# A nanobody against leucine–tRNA ligase, one side chain at a time

The nanobody covers a patch of β-strands and an adjoining helical stretch on leucine–tRNA ligase from a Gammaproteobacteria bacterium. On the strands, a leucine sits between a lysine and an arginine, with a glutamine and a glutamate nearby. The helical side is largely polar and charged.

The target sequence, which may be a single domain of the enzyme: MWNQLGNQNIIIDVEWPEADESLLEKKSIEIAIQINGKLRGQITVDSNLPQIEIEKIAKEQENIRKYIEGKDTKKIIYIDKKLLNFVI

The starting nanobody: EVQLVESGGGLVQPGGSLRLSCAASGYSVSGLDVGWYRQAPGKGREFVAAIDTDGETTYADSVKGRFTISRDNSKNTVYLQMNSLRAEDTAVYYCAAMSPDRPGVRYWGQGTQVTVSS

Predicted complex (target, then binder):
Amino acid sequence: MWNQLGNQNIIIDVEWPEADESLLEKKSIEIAIQINGKLRGQITVDSNLPQIEIEKIAKEQENIRKYIEGKDTKKIIYIDKKLLNFVI
Amino acid sequence: EVQLVESGGGLVQPGGSLRLSCAASGYSVSGLDVGWYRQAPGKGREFVAAIDTDGETTYADSVKGRFTISRDNSKNTVYLQMNSLRAEDTAVYYCAAMSPDRPGVRYWGQGTQVTVSS
């Protein structure tokens, strides 16, 4: 395996200016999930989903659901396409 | 600037073990939420485990009981001990950190390959 720079042979995405057209609709994005400001997981969702749908998907994750189930969520902090924080 | 370097990947037989390291520089790991993620060919990158600034750990269901995340502040390093490895664990493993001061901004390492093959 390659090992000279810690890079892999399939590394055409590093600093290469990919034209947006080749990835015109990034179909999914990775959103970090926090509970009370502490990282508890991550979900991969369609980049076009509204916040309410992203919240719904996050709450269905077992490693998230166990913290939220049976508790009132005081507020939800969403940083667009990056982070969803449930304050309980 | 936070920089992360993963190491410890390699080829291992099913049932074997590996220990990955995520060495940080430019910031103290005790002040970061650090997670491990993995990406198998043709799949999206998935969450594996995290350790927060208080030392509380979280695991994806698929690795719970087999993987252990830990932190050594004196070496500014986070570890992922992987036991009972299976072919489905084959992936590039990345560590990433997030500072409470910059929510949503993640600093990624370059990745280390783990291959589980008989």

At the outset, the binder's CDR2 loop lies against target Lys38, Leu39 and Arg40 and reaches toward Asn63 and Tyr67 on the helical side. The binder's framework residues Tyr37, Arg45 and Phe47, together with Arg106 of CDR3, cover target Glu30, Gly41 and Gln42. Numbering is sequential along each chain and follows no antibody scheme.

All structures and outcomes here come from computational prediction and assessment of the interface, and none has been measured.

## 1. Met98→Trp

Met98, in the binder's CDR3, only grazes target Ala32, Gln34, Leu39 and Leu83. Replacing it with tryptophan is predicted to destabilize the complex, so the starting design remains the running best. The variant has no reliable binding orientation, perhaps because a rigid indole cannot fit where a flexible methionine does.

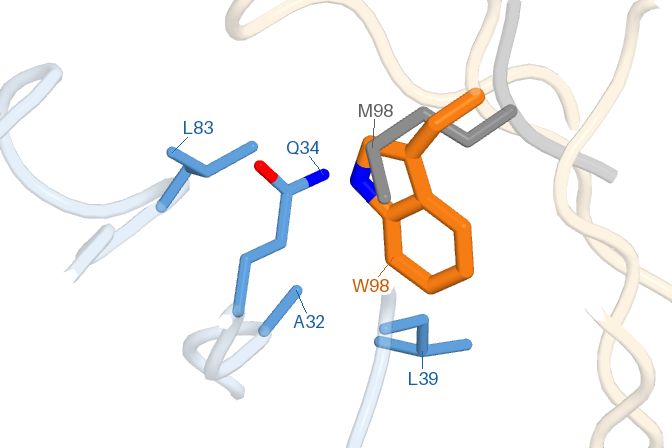
Met98→Trp, with the old side chain in gray, the new one in orange, and target Ala32, Gln34, Leu39 and Leu83 in blue. Only one of the repeated predictions is pictured each time, with dashes for its possible hydrogen bonds; a bond that most other predictions lack is treated as absent in the text.

## 2. Ala50→Leu

Ala50 of CDR2 rests its methyl group on target Leu39. With leucine here, the complex is predicted to be less stable, and alanine stays. The binder can no longer be placed with confidence. Two leucines are chemically compatible, so the likelier problem is a lack of room.

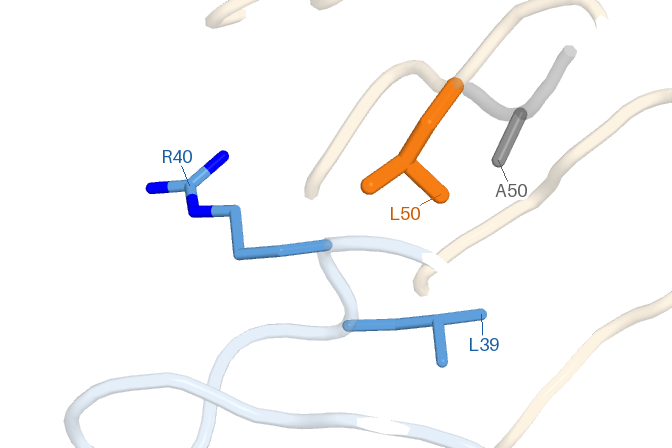
Ala50→Leu beside target Leu39 and Arg40.

## 3. Ser99→Arg

Ser99 sits in CDR3 and makes no consistent contact with the target. Arginine is predicted to stabilize the complex greatly, and this variant becomes the running best.

Arg99 has no regular partner on the target either, but contacts change elsewhere. Binder Arg45 gains a backbone hydrogen bond to target Gln42, and binder Phe47 settles against target Leu39 and Arg40. Meanwhile binder Asp33 lets go of target Leu39, and binder Asp52 stops leaning on target Lys38. The effect may be indirect, through the seating of the binder, though the contacts do not show how.

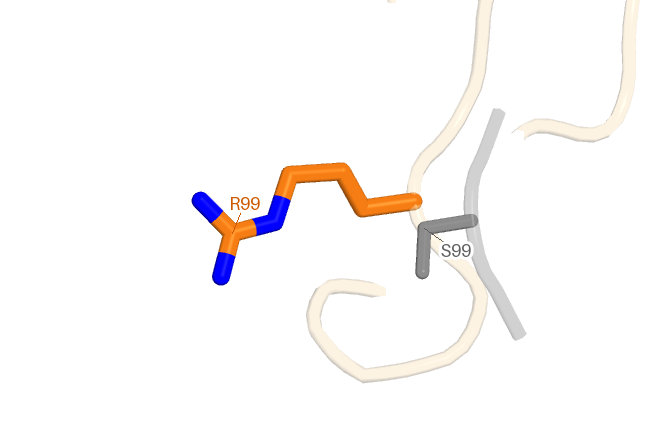
Ser99→Arg, with no target residue near enough to be drawn.

## 4. Thr58→Asp

Thr58 of CDR2 lies against target Arg40 and hydrogen-bonds to it. The prediction for aspartate is a more stable complex, and Asp58 is carried forward with Arg99.

The new side chain forms salt bridges with target Arg40 and Lys66, hydrogen-bonds to Asn63 and Tyr67, and nestles against Arg40 and Tyr67. A carboxylate probably suits this spot because positive charges and hydrogen-bond donors from both strand and helix surround it. Nearby, binder Asp52 switches its salt bridge from target Lys38 to Arg40, and binder Asp61 loses a backbone hydrogen bond to target Asn63.

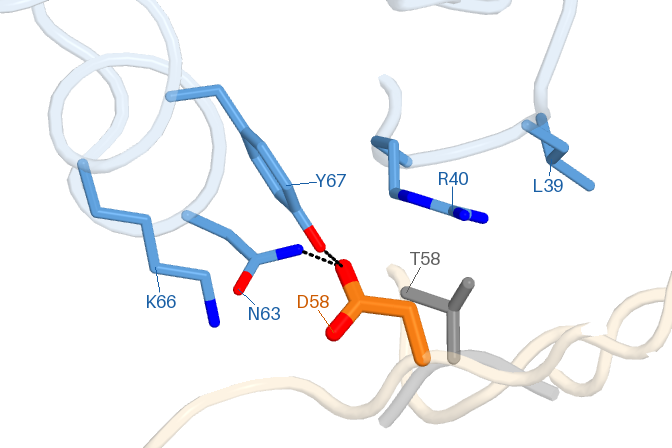
Thr58→Asp among target Leu39, Arg40, Asn63, Lys66 and Tyr67.

## 5. Asp54→Ile/Asp58→Asn

In CDR2, Asp54 forms a salt bridge with target Lys38, while Asp58 links target Arg40 to the helical side. Replacing both leaves predicted stability about the same, and the running best keeps its aspartates.

Ile54 only brushes target Lys38. Asn58 gives up the salt bridges and helix contacts but hydrogen-bonds to target Arg40 and the backbone of Leu39. Binder Asp52 turns its salt bridge back to target Lys38, and binder Asp61 regains its bond to target Asn63. These rearrangements may offset the lost charges, although the two replacements cannot be judged separately.

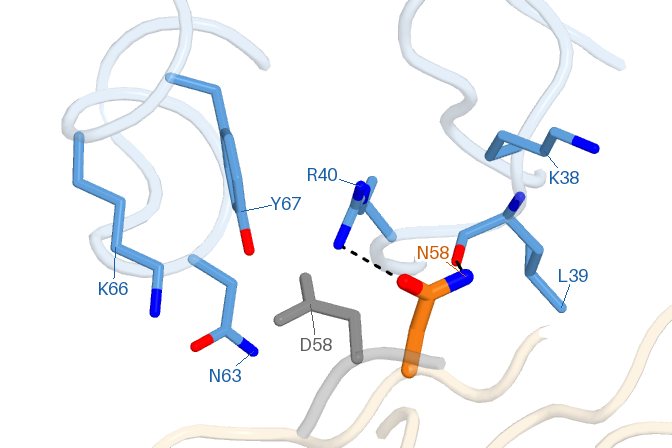
Asp58→Asn with target Lys38, Leu39, Arg40, Asn63, Lys66 and Tyr67.

## 6. Asp52→Glu/Tyr59→Ser

Asp52 of CDR2 leans on target Lys38 and pairs with Arg40, whereas binder Tyr59 just skims target Asn63 and Lys66. Together the replacements are predicted to stabilize the complex, and both join the running best.

Glu52 still lies along target Lys38, but it now hydrogen-bonds to the backbone of Leu39 in place of the Arg40 salt bridge. Ser59 is as peripheral as the tyrosine was. The extra methylene plausibly brings the carboxylate within reach of the target's main chain, but either replacement could account for the gain.

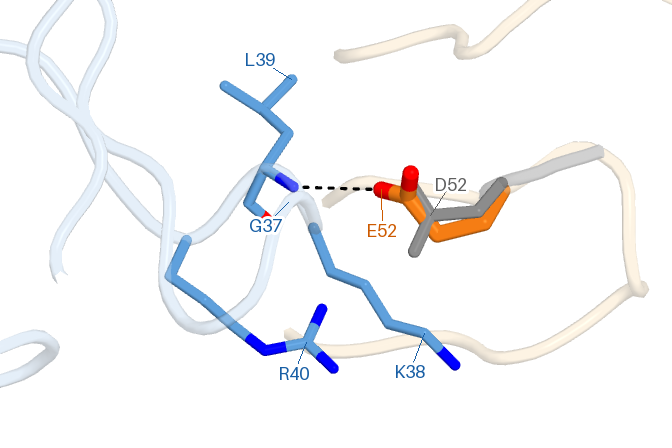
Asp52→Glu next to target Gly37, Lys38, Leu39 and Arg40.

## 7. Asp58→Phe/Arg106→Met

Binder Asp58 now holds a salt bridge to target Arg40 and hydrogen bonds to Asn63 and Tyr67. Arg106 of CDR3 rests on target Ala32 and hydrogen-bonds to Gln42. This pair of replacements is predicted to destabilize the complex severely and is dropped.

No trustworthy arrangement of the two proteins emerges. Hydrophobic side chains presumably cannot sustain the polar bonds at either site, though the share of each is unknown.

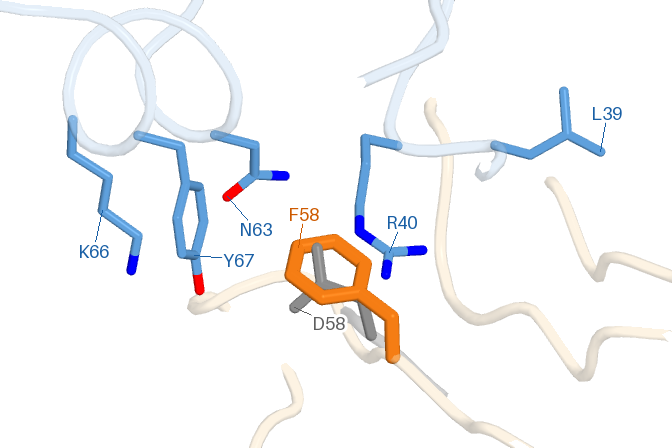
Asp58→Phe with target Leu39, Arg40, Asn63, Lys66 and Tyr67.

## 8. Gly35→Asp/Asp58→Val

Gly35 of CDR1 is in marginal contact with target Leu39, and binder Asp58 bonds to target Arg40, Asn63 and Tyr67. A large loss of stability is predicted, leaving the running best unchanged.

The binder's position becomes uncertain. Valine cannot reproduce the carboxylate's bonds, and aspartate at 35 would put a charge beside a hydrophobic side chain, so either could be responsible.

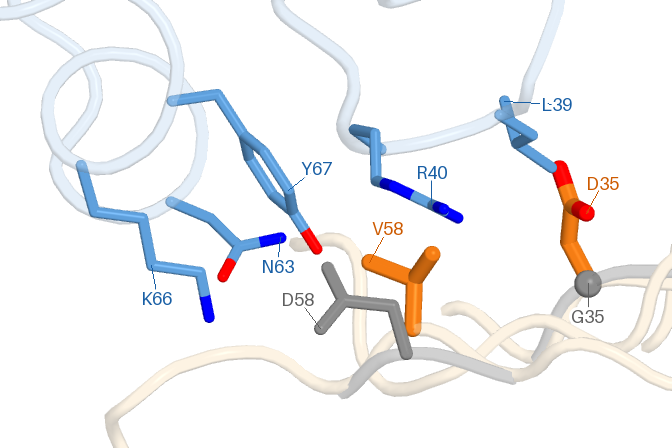
Gly35→Asp/Asp58→Val laid onto the earlier design's pose, with target Leu39, Arg40, Asn63, Lys66 and Tyr67.

## 9. Glu56→Arg/Asp58→Val

Glu56 of CDR2 forms salt bridges with both target Lys38 and Arg40, sharing the arginine with binder Asp58. The modelled complex is strongly destabilized, and neither replacement is kept.

There is no dependable geometry to inspect. Removing two acids and adding a base opposite two positive residues probably turns attraction into repulsion.

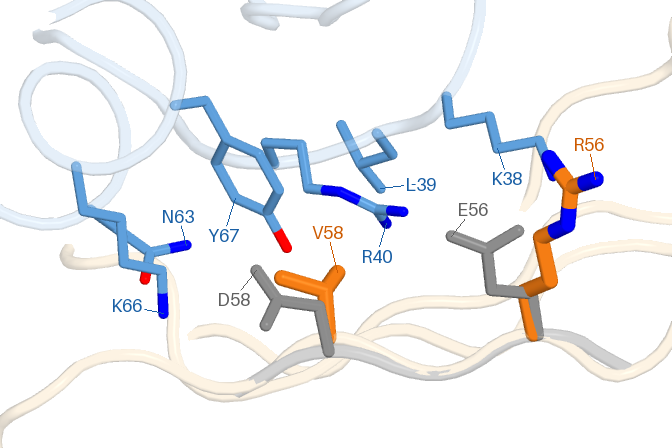
Glu56→Arg/Asp58→Val overlaid on the earlier design's pose, with target Lys38, Leu39, Arg40, Asn63, Lys66 and Tyr67.

## 10. Glu56→Thr

Here binder Glu56, which lies along target Lys38 and bridges it to Arg40, is changed alone to a small neutral residue. Threonine is predicted to destabilize the complex greatly, so glutamate stays.

Thr56 scarcely reaches target Lys38, and both salt bridges disappear. A new backbone hydrogen bond from binder Ser59 to target Lys66 does not make up the difference. The position appears to need glutamate's charge, its reach, or both.

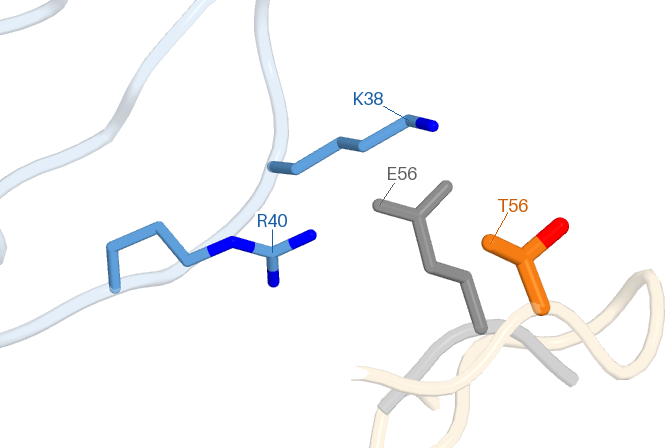
Glu56→Thr facing target Lys38 and Arg40.

## 11. Ala50→Tyr

Binder Ala50 still sits against target Leu39. With tyrosine in its place, predicted stability falls sharply, and the variant is set aside.

As with leucine, the binder finds no well-defined position. That both an aliphatic and an aromatic replacement fare badly suggests a tight space suited to a methyl group.

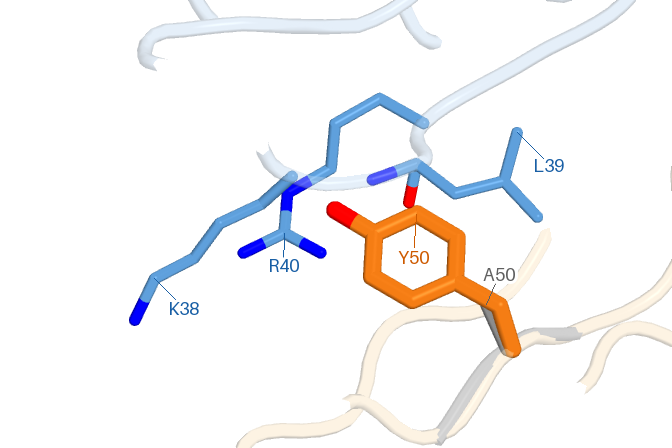
Ala50→Tyr laid onto the earlier design's pose, beside target Lys38, Leu39 and Arg40.

## 12. Glu52→Arg

Binder Glu52 runs alongside target Lys38 and hydrogen-bonds to the Leu39 backbone. Reversing its charge is predicted to destabilize the complex heavily, and the running best stands.

The binder docks differently, with its Arg52 against the target's Ile52 and in a salt bridge with target Glu55. The basic patch probably repels the arginine. The new salt bridge belongs to another binding mode and is no sign of a better interface.

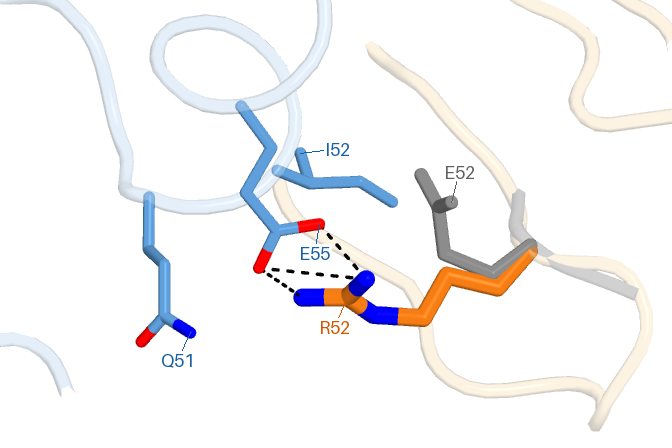
Glu52→Arg, with the old binder laid onto the new pose near target Gln51, Ile52 and Glu55.

## 13. Gly31→Arg

Gly31 of CDR1 has no lasting contact with the target. Arginine makes essentially no difference to predicted stability and is not adopted.

Arg31 finds no regular partner either, so the position probably lies clear of the interface. The benefit seen at binder position 99 evidently does not follow from adding an arginine just anywhere.

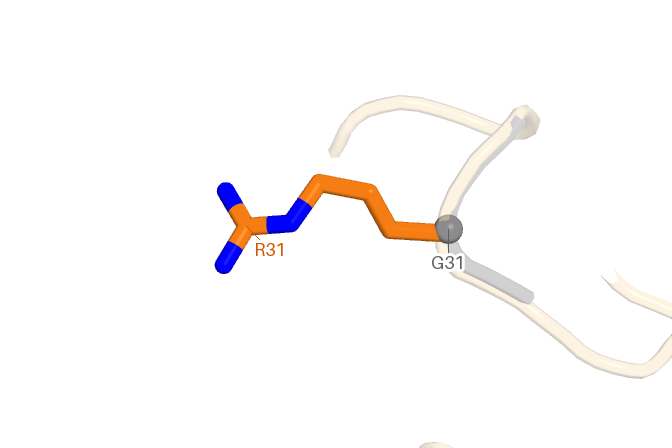
Gly31→Arg, with no target residue close enough to show.

## 14. Gly35→Ser/Ser59→Tyr

Binder Gly35 lightly touches target Leu39, and binder Ser59, here returned to its original tyrosine, skirts target Asn63 and Lys66. The complex is predicted to be much less stable, and both replacements are discarded.

The docking is too uncertain to offer an explanation. Earlier designs accommodate Tyr59, which casts suspicion on a side chain at 35. Those designs also have Asp52, however, so the cause is not isolated.

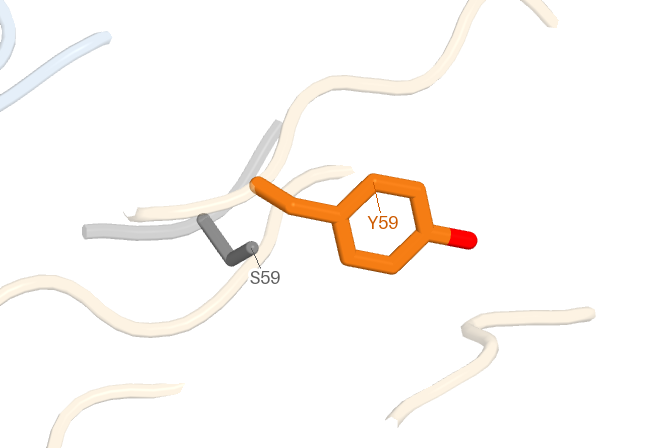
Ser59→Tyr, with no target residue within drawing distance.

## 15. Gly104→Gln/Arg106→Gln

In CDR3, Gly104 grazes target Lys82 and Leu83, while Arg106 covers target Ala32 and hydrogen-bonds to Gln42. The two glutamines are predicted to destabilize the complex markedly and are not carried forward.

The binder shifts, bringing its Gln104 onto target Ile79 and its Gln106 onto target Ala32 and Leu39. Binder Tyr37 moves from target Gln42 to Leu39, and binder Arg45 loses its close fit with target Glu30 and its backbone bond to Gln42. Fresh contacts form, including one from binder Trp108 to target Gln42, but they seem a poor exchange for the framework's original seating.

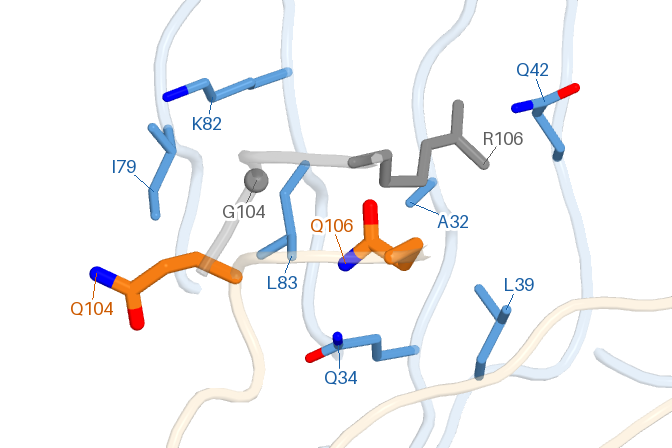
Gly104→Gln/Arg106→Gln with target Ala32, Gln34, Leu39, Gln42, Ile79, Lys82 and Leu83.

## 16. Gly35→Lys/Asp58→Gln

Binder Gly35 lies at the edge of target Leu39, and binder Asp58 engages target Arg40, Asn63 and Tyr67. The computed result is a large destabilization, so the running best is retained.

No convincing binding mode is found. Lysine may crowd the leucine, and glutamine may be too long for the aspartate's site. Every variant at binder position 35 fares badly, but each also carries a second replacement.

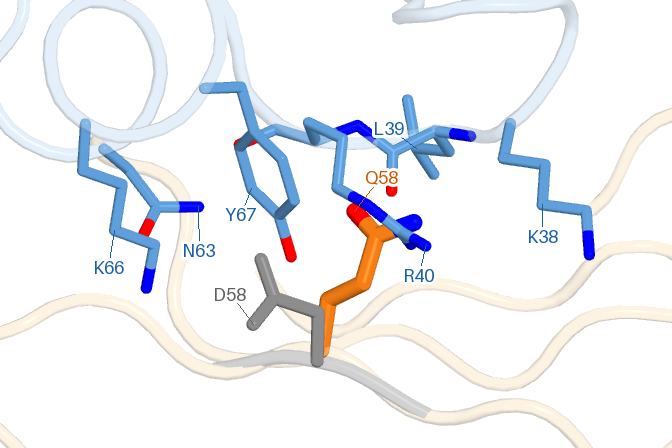
Asp58→Gln placed on the earlier design's pose, with target Lys38, Leu39, Arg40, Asn63, Lys66 and Tyr67.

## 17. Met98→Phe

In the running best, Met98 of CDR3 makes glancing contact with target Ala32, Gln34 and Leu83. Phenylalanine is predicted to destabilize the complex, and methionine is kept.

The ring actually sits more closely against target Ala32 and Leu83, so the contacts do not explain the loss. Taken with the tryptophan result, it suggests that this site accommodates a flexible chain better than a rigid aromatic one.

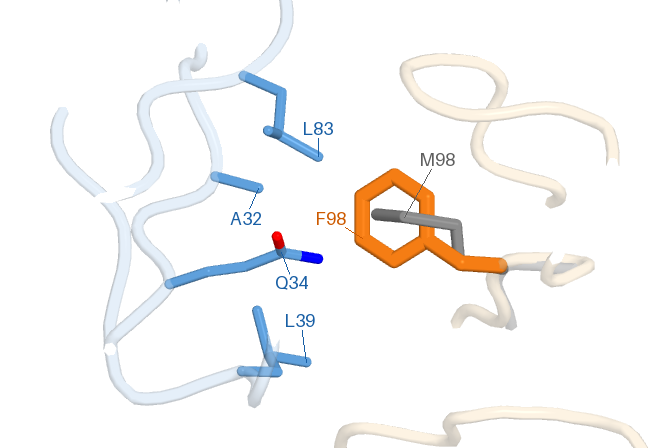
Met98→Phe beside target Ala32, Gln34, Leu39 and Leu83.

## 18. Asp54→Tyr

Asp54 of CDR2 pairs its charge with target Lys38. Tyrosine brings a steep drop in predicted stability and is rejected.

Tyr54 makes no persistent contact with the target. The likely cost is a salt bridge given up with nothing gained from the ring.

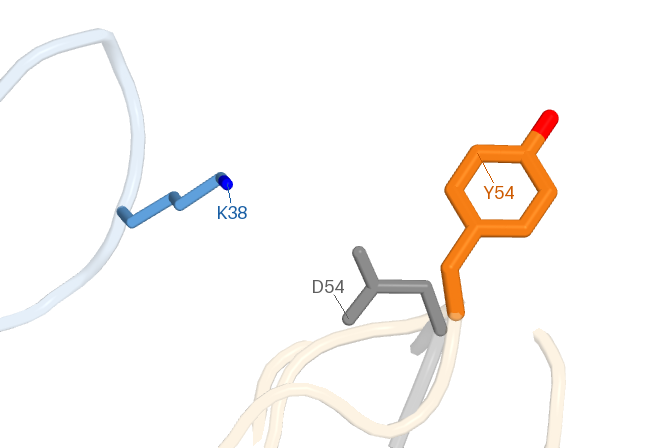
Asp54→Tyr near target Lys38.

## 19. Asp54→Leu

The same binder aspartate, salt-bridged to target Lys38, now becomes leucine. This is predicted to destabilize the complex, though less than tyrosine does, and Asp54 remains.

Leu54 also fails to engage the target, again pointing to the lost salt bridge. Isoleucine may be tolerated in variant 5 because binder Asp52 takes over the pairing with target Lys38 there, alongside a different residue at 58. The contacts do not show why tyrosine costs more than leucine.

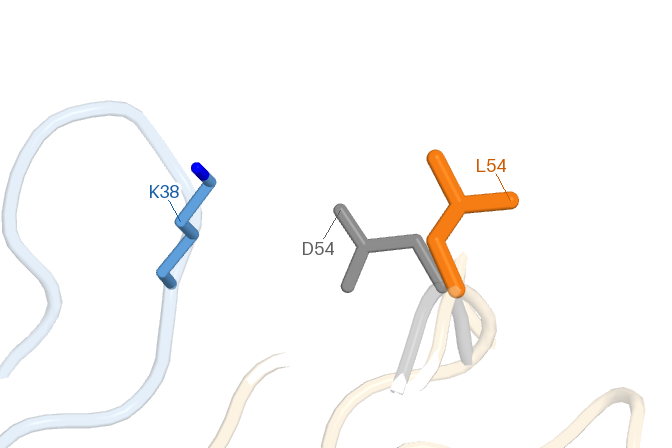
Asp54→Leu near target Lys38.

## The final design

The best design overall is variant 6, which carries Asp52→Glu/Thr58→Asp/Tyr59→Ser/Ser99→Arg. It is predicted to form a far more stable complex than the starting nanobody, and its interface is modelled with confidence.

Its sequence: EVQLVESGGGLVQPGGSLRLSCAASGYSVSGLDVGWYRQAPGKGREFVAAIETDGETDSADSVKGRFTISRDNSKNTVYLQMNSLRAEDTAVYYCAAMRPDRPGVRYWGQGTQVTVSS

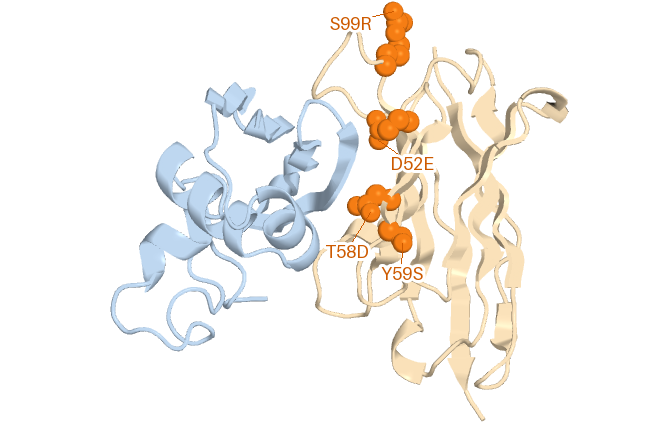
The whole final complex, with the target in pale blue, the binder in pale orange, and side chains that differ from the start as orange spheres.

## What this target wants from a binder

The predictions favor an acidic CDR2 facing target Lys38 and Arg40. Binder Glu56 spans both charges, Asp54 pairs with the lysine, and Glu52 reaches the backbone between them. Binder Asp58 ties the arginine to target Asn63 and Tyr67. Basic or hydrophobic side chains at these positions are generally disfavored where tried, with the neutral outcome of Asp54→Ile/Asp58→Asn as the exception.

Around target Leu39, the predictions favor small binder residues: alanine at 50 and, less certainly, glycine at 35. They also prefer methionine to an aromatic ring at binder position 98. Binder Arg99 is strongly favored despite having no steady partner, while Ser59 is supported only in combination with Glu52.

The remaining interface rests on binder Phe47 over target Leu39 to Gly41, binder Tyr37, Arg45 and Arg106 around target Gln42, and binder Pro103 on target Ile79. The predictions favor keeping this seating intact, since the variants that visibly move the binder are computed to be much less stable despite their new contacts.